The target is the PTS cellobiose transporter subunit IIA from Actinomycetes.

Target sequence: MDEDYEVAFQLIATAGNAKSEAVLAIRAAREGDFDGASKLMDSAQAQILDAHKLQTGLIQQEALGNPVPINIILVHAQDHLTSAMLMNDLAGELIELHSRVAAAGVSA

Starting nanobody, numbered sequentially along the chain: EVQLVESGGGLVQPGGSLRLSCAASGFTFKNYLMSWVRQAPGKGLEWVADIFSYGETKYYVDSVKGRFTISRDNAKKSLYLQMNSLRAEDTAVYYCARVTMLSYFFQTYPHRGQGTLVTVSS

A model of the two together, with the target as the first chain:
Amino acid sequence: MDEDYEVAFQLIATAGNAKSEAVLAIRAAREGDFDGASKLMDSAQAQILDAHKLQTGLIQQEALGNPVPINIILVHAQDHLTSAMLMNDLAGELIELHSRVAAAGVSA
Amino acid sequence: EVQLVESGGGLVQPGGSLRLSCAASGFTFKNYLMSWVRQAPGKGLEWVADIFSYGETKYYVDSVKGRFTISRDNAKKSLYLQMNSLRAEDTAVYYCARVTMLSYFFQTYPHRGQGTLVTVSS
């Protein structure tokens, strides 16, 4: 199961790291470290976009008649990627909330 | 509320250059990934370039690599697109967009301006 599963494992690892970085970014913003939060979010978003590019490439190949085999590990990888996208979008909103709270002079 | 106002479009000959600008307000500009997207006549939206919040990481669609440069000035809340060696196929309305990861998933850009028209013609 070398090349057939390599994409799925890469997606799982990338998505997992992006989720971890989103959590750390929220914590950094909560503590007032907005530069650190932005750097973590940039890193997470770059990994998600790289993973999405890989997914888009698979979709394009299927449209050309070259589908990859569907298996439960690939489906699981897609779930990780989608949840990482959603989690990063929510983290961005939480960081913006912390930014507005800090600007208003209220801190936790 | 989020507001994005594009400017700098116009009529230019093939091989020419234009610099697009986008003025942003209503959000903490420096915290967001920003994009340029374009819409050619009768076509859907096409992603052109991304720039990350610190401005060092940039991605481009293959058709514009080496010709277009995205940049941002977080202090001025401004996004830019330098377009060199313009071709007829670059003719489109260009939009400045604040993007999310779901924007890429759904290929939609709900936070974009009204656009600026670039026409490349002899």

Every structure and binding outcome here comes from prediction, and none from measurement.

## Candidate 1: Y32N

Y32N is predicted to bind about as well as the starting design, which remains the parent, the best design so far. In CDR1, the binder's tyrosine only grazes target G92, E93 and E96, and the smaller asparagine makes no lasting contact. The ring apparently contributes little here.

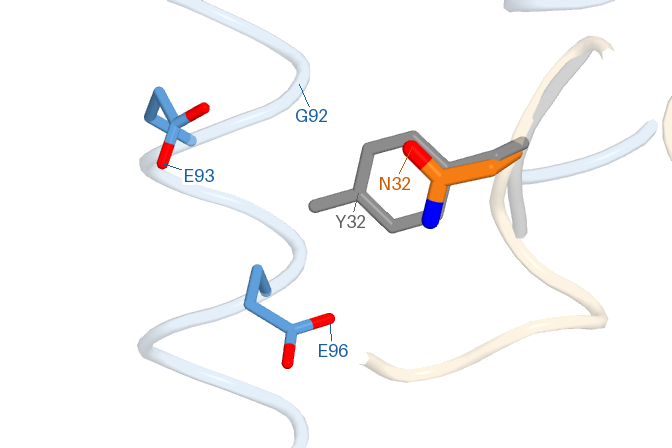
Y32N near target G92, E93 and E96, with the old side chain gray, the new one orange and target residues blue. Throughout, dashed lines are the polar contacts of just the one model drawn; a bond that most other predictions lack is treated as absent in the text.

## Candidate 2: F52L+Y54N+L102E

The calculation strongly disfavors F52L+Y54N+L102E. In the parent's CDR2, F52 lies against target D42, Q45, A46 and L49, while Y54 touches target S38 and K39 and hydrogen-bonds to D35 and, through its backbone, D42. In CDR3, the L102 backbone bonds to target D89. The variant cannot be placed reliably. Losing two rings could be responsible, as could bringing an acid close to D89.

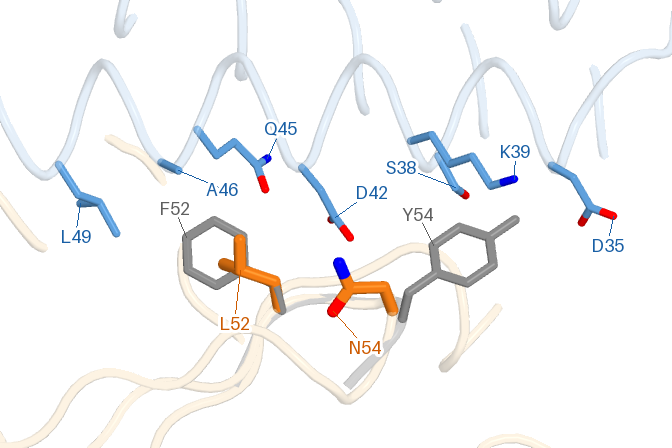
F52L and Y54N overlaid on the parent's pose, with target D35, S38, K39, D42, Q45, A46 and L49.

## Candidate 3: T28S

T28S leaves predicted binding essentially unchanged and is not kept. The CDR1 threonine hydrogen-bonds to target E96, and serine bonds to both E96 and S99. Both side chains carry a hydroxyl, which may be why they are interchangeable.

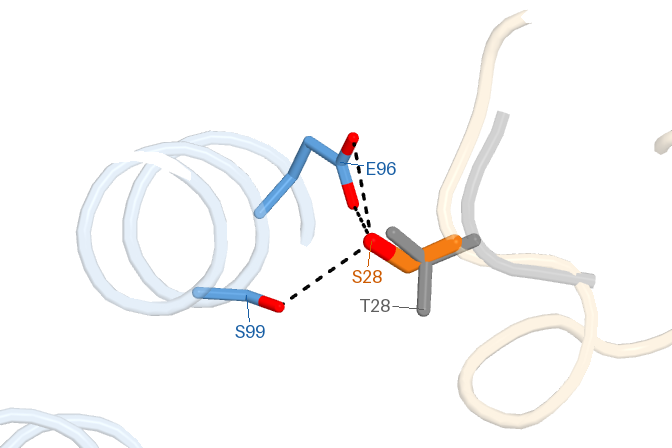
T28S beside target E96 and S99.

## Candidate 4: T28V+L102N+F105L

T28V+L102N+F105L is predicted to destabilize the complex severely. Valine lacks the hydroxyl that binder T28 offers target E96. The other edits alter CDR3, where the L102 backbone bonds to target D89 and F105 rests on target M85. With no dependable model of the new complex, the loss cannot be assigned to any one edit.

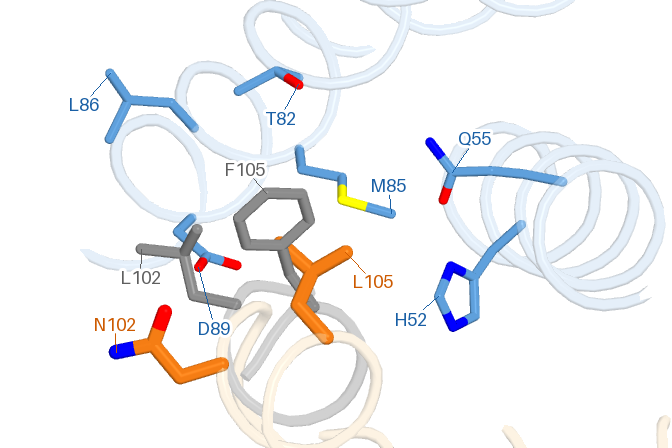
F105L and L102N superimposed on the parent's pose, near target M85, L86 and D89.

## Candidate 5: Y59R

Y59R is predicted to strengthen binding, and this candidate becomes the parent. The CDR2 tyrosine touches target L49 and hydrogen-bonds to D50, whereas arginine keeps only the L49 contact. The contacts therefore do not explain the gain. A positive charge may suit the acidic surroundings, although no salt bridge appears.

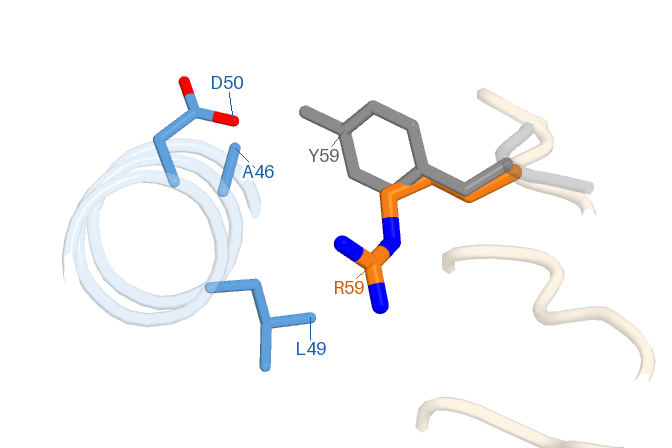
Y59R with target A46, L49 and D50.

## Candidate 6: M101F

With M101F, the nanobody is predicted to bind far worse. This CDR3 methionine nestles among target Q45, I48, L49, M85 and N88, contacting two helical stretches while its backbone bonds to D89. The phenylalanine variant finds no convincing placement. A flexible, unbranched chain probably fits this space in a way that a rigid ring cannot.

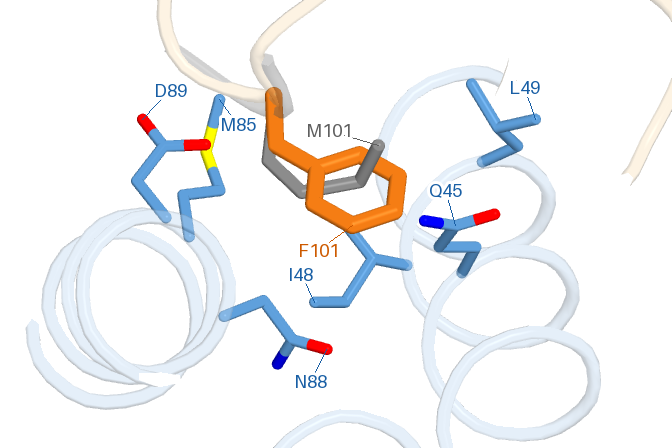
M101F among target Q45, I48, L49, M85, N88 and D89.

## Candidate 7: L33Q

L33Q is predicted to weaken binding, so leucine stays. In CDR1, L33 sits against target Q45, while glutamine only brushes Q45 and L49. The polar replacement seems to give up useful packing without earning a hydrogen bond in return.

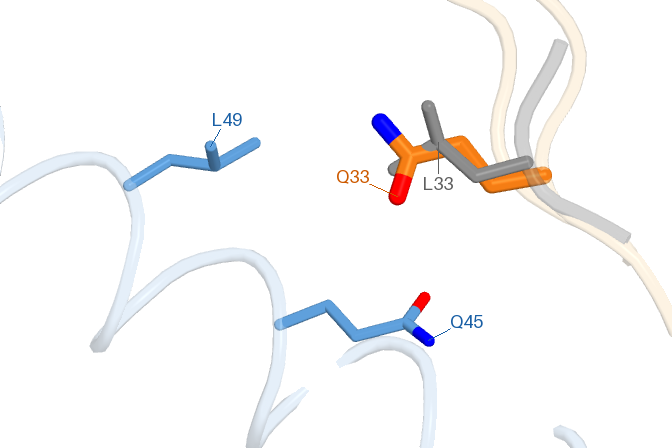
L33Q next to target Q45 and L49.

## Candidate 8: Y54D+E56D+R59Y

Y54D+E56D+R59Y, all in CDR2, is heavily disfavored by the calculation. In the parent, Y54 leans on target S38 and K39 and makes a backbone bond to D42, E56 has no stable partner, and R59 touches target L49. The variant's contacts are uncertain. Aspartate at 54 removes a ring and may repel D42, but R59Y also undoes an earlier gain, so the causes are mixed.

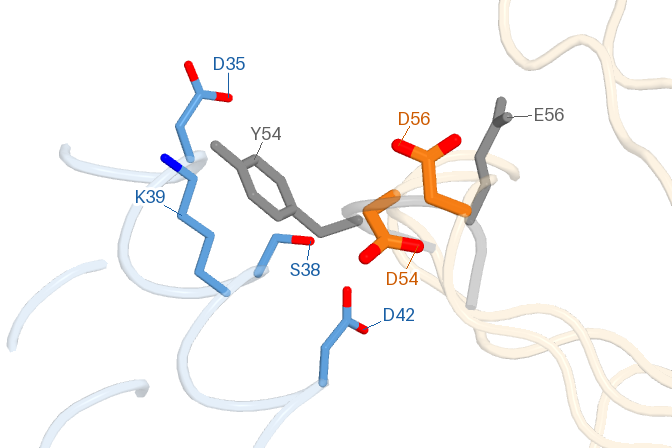
Y54D and E56D with target D35, S38, K39 and D42.

## Candidate 9: Y54D+T57S+M101F

Y54D+T57S+M101F is predicted to diminish binding sharply, and no trustworthy arrangement emerges. Binder T57 has no persistent target contact to lose, whereas Y54 covers target S38 and K39, and M101 fills the space by target I48 and M85. Because M101F is very damaging alone, this result says little about its two companions.

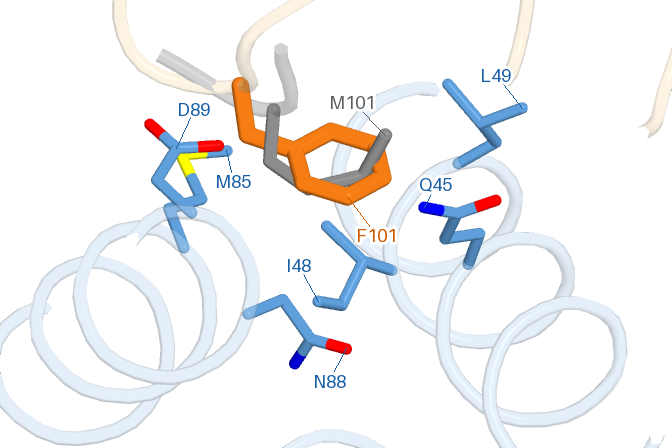
The M101F edit of this candidate, with target Q45, I48, L49, M85, N88 and D89.

## Candidate 10: Y54D+R59Y+M101F

Much worse binding is predicted for Y54D+R59Y+M101F. The edits affect the parent's contacts with target S38 and K39, with L49, and with the patch around I48 and M85, respectively. The new interface cannot be modelled with confidence. M101F could suffice to explain the loss, and the parent still carries only Y59R.

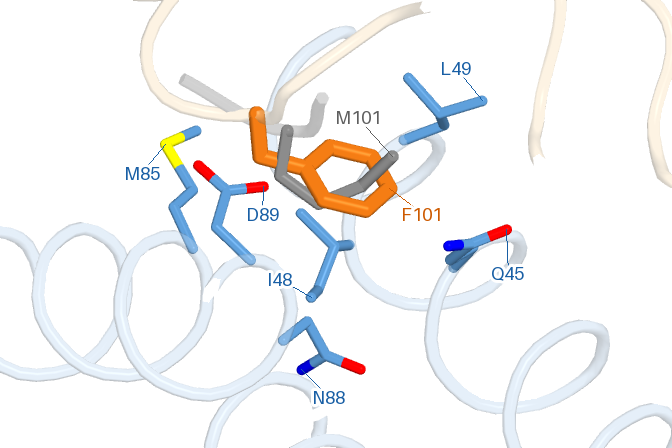
M101F shown against target Q45, I48, L49, M85, N88 and D89.

## Candidate 11: S53R+R59Y+F105I

The calculation favors S53R+R59Y+F105I, and all three edits pass into the new parent. In CDR2, S53 hydrogen-bonds only to target D42. Arginine keeps the backbone bond, forms a salt bridge with D42, lies along S38, M41 and D42, and hydrogen-bonds to Q45.

The restored binder Y59 bonds to target D50, and I105 touches target M85 as phenylalanine did. Elsewhere, binder L33 loses its packing against target Q45, and binder M101 trades packing against target N88 for D89. The richer contacts of R53 make it a plausible source of the gain, but this candidate does not isolate it.

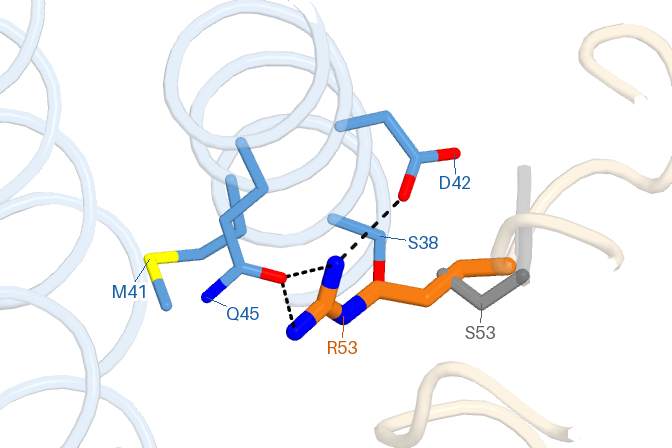
S53R with target S38, M41, D42 and Q45.

## Candidate 12: Y54R

Y54R is predicted to boost binding and is carried forward. Like tyrosine, arginine rests against target S38 and K39 and makes a backbone bond to D42, though a hydrogen bond to the D35 backbone disappears. No new contact accounts for the improvement. One inference is that the long side chain preserves packing while its charge complements nearby target D35 and D42.

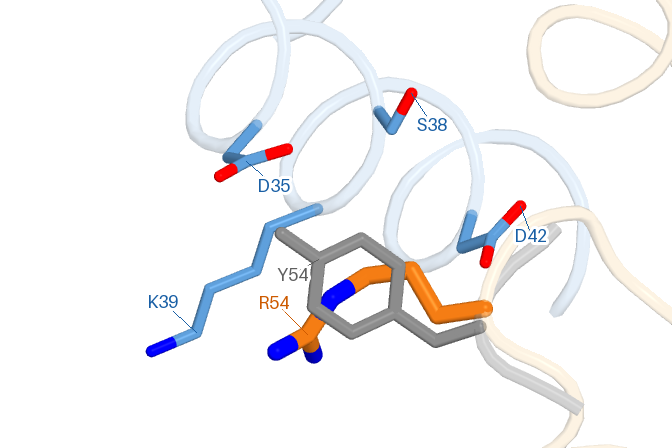
Y54R beside target D35, S38, K39 and D42.

## Candidate 13: N31R+R53F+R54D

N31R+R53F+R54D is predicted to weaken binding drastically. In the parent, N31 of CDR1 hydrogen-bonds to target E96 and S99, and R53 and R54 both engage target D42. The variant has no reliable bound structure. It removes the arginine that forms the salt bridge and reverses the charge next door, a likely mismatch with D42, although the bulkier residue at 31 may also contribute.

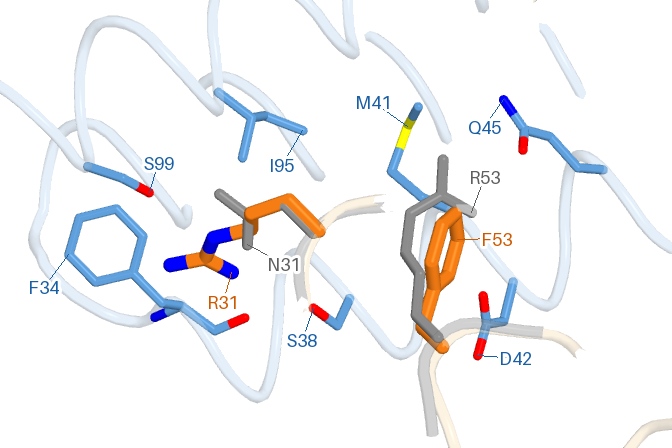
N31R and R53F laid over the parent's pose, with target F34, S38, M41, D42, Q45, I95 and S99.

## Candidate 14: N31F+L33Y+M101I

For N31F+L33Y+M101I, the prediction is a greatly destabilized complex. Binder F31 exchanges hydrogen bonds to target E96 and S99 for packing against F34, I95, E96 and S99. Binder Y33 packs against and bonds to target Q45, which leucine only skims. Binder I101 keeps the backbone bond to target D89 and gains N88, but loses packing against L49 and D89.

Further off, binder T100 and I105 gain contact with target D89 and H52, respectively. CDR1, however, loses the backbone bonds from G26 to target R100 and from T28 to target E96, along with the packing of Y32 against E96. The new contacts apparently fail to repay the losses, though the edits cannot be judged separately.

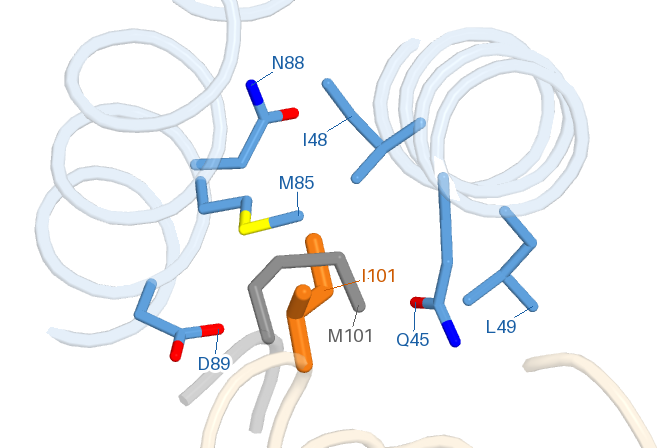
M101I among target Q45, I48, L49, M85, N88 and D89.

## Candidate 15: I105W

The calculation is indifferent to I105W, so the parent keeps isoleucine. Tryptophan retains this CDR3 position's contact with target M85 and extends to target H52 and Q55. Covering more surface brings no evident benefit, suggesting that a moderate hydrophobic side chain is enough.

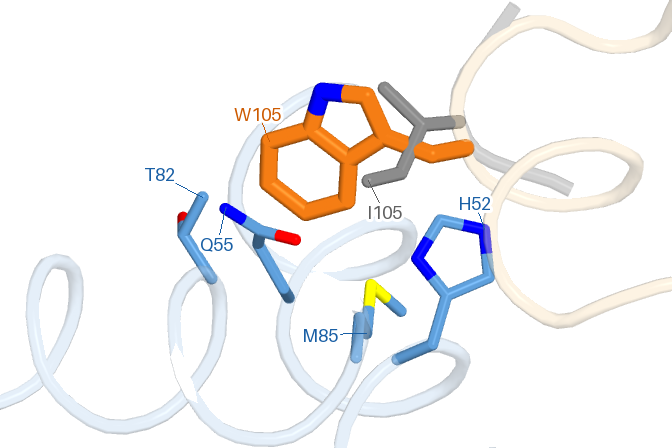
I105W with target H52, Q55, T82 and M85.

## Candidate 16: F52H

F52H is predicted to bind much worse than the parent. The binder's phenylalanine spans target D42, Q45, A46 and L49 along one helix face, and the histidine variant cannot be positioned with any certainty. Histidine is also aromatic, but it is smaller and more polar, probably a poor match for the nonpolar A46 and L49.

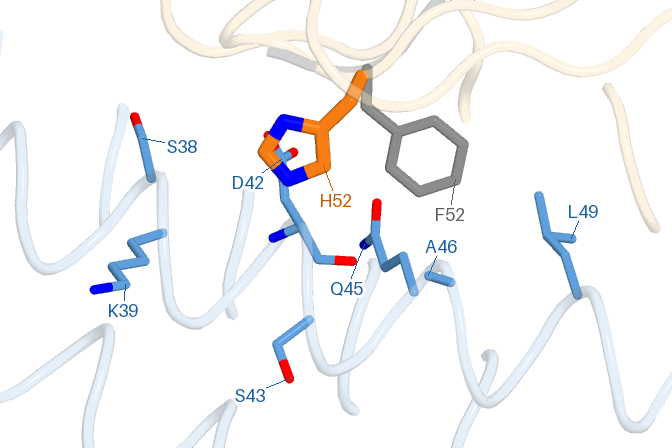
F52H overlaid on the parent's pose, near target D42, Q45, A46 and L49.

## Candidate 17: R53N

R53N greatly diminishes predicted binding. Asparagine retains only the backbone bond to target D42, giving up the salt bridge, the Q45 hydrogen bond and the packing along S38, M41 and D42. New contacts from binder R54, T100 and M101 to target D42, D89 and N88, respectively, do not compensate. This single edit shows that R53 matters in the model, probably through both reach and charge.

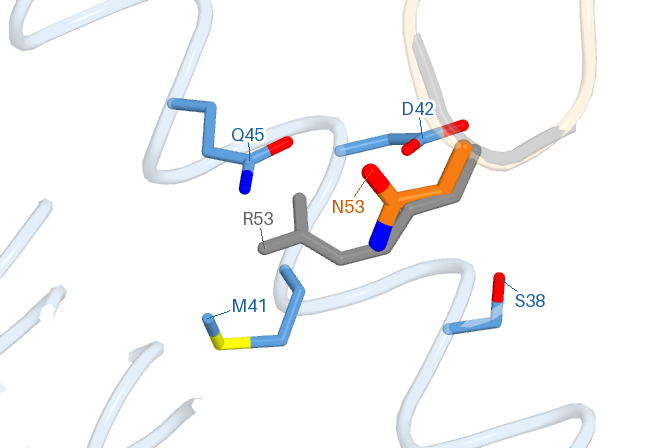
R53N with target S38, M41, D42 and Q45.

## Candidate 18: L102T

L102T is predicted neither to strengthen nor to weaken binding appreciably, and it is not adopted. Threonine preserves the backbone bond from CDR3 to target D89 and swaps leucine's contact with target L86 for a side-chain bond to D89. The two changes may roughly cancel.

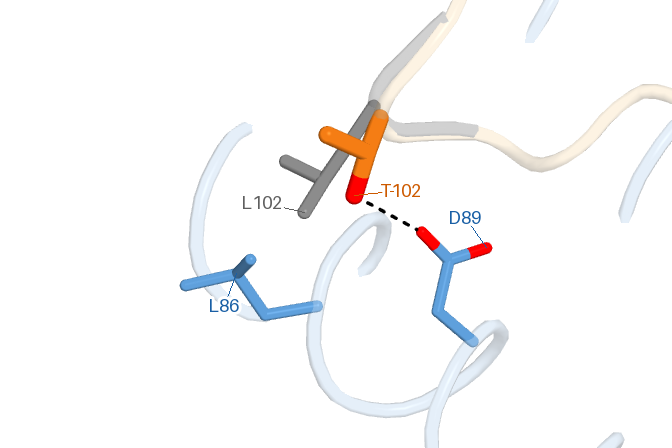
L102T beside target L86 and D89.

## The final design and what the target wants

Candidate 12 is the best overall and is predicted to bind far better than the start. It differs by S53R+Y54R+F105I, with position 59 back at tyrosine.

Final sequence: EVQLVESGGGLVQPGGSLRLSCAASGFTFKNYLMSWVRQAPGKGLEWVADIFRRGETKYYVDSVKGRFTISRDNAKKSLYLQMNSLRAEDTAVYYCARVTMLSYIFQTYPHRGQGTLVTVSS

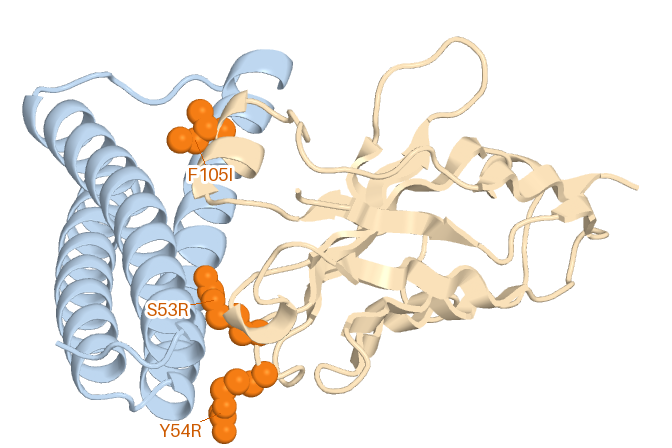
The whole final complex, with the target pale blue, the binder pale orange and the side chains that differ from the start as orange spheres.

The predictions favor a binder whose CDR2 brings nonpolar packing and positive charge to the helix around target D42. That means phenylalanine at 52, arginine at 53 for its salt bridge and reach, and arginine over tyrosine at 54. In CDR3, they favor flexible methionine at 101 against target I48, L49 and M85, with the backbones of 101 and 102 bonded to target D89.

In CDR1, the favored design offers small polar side chains at 28 and 31 to target E96 and S99, and leucine is preferred to glutamine at 33. Binder positions 32, 102 and 105 tolerate the single edits tried. Arginine at 59 is favored in the starting design but is untested alongside R53 and R54.

The calculations argue against a rigid ring at 101, a polar ring at 52 and a short neutral side chain at 53. Aspartate at 54 also looks unfavorable, although it appears only with other edits. Extra contact alone does not reliably improve predicted binding, so each side chain should match the shape and charge of the surface it meets.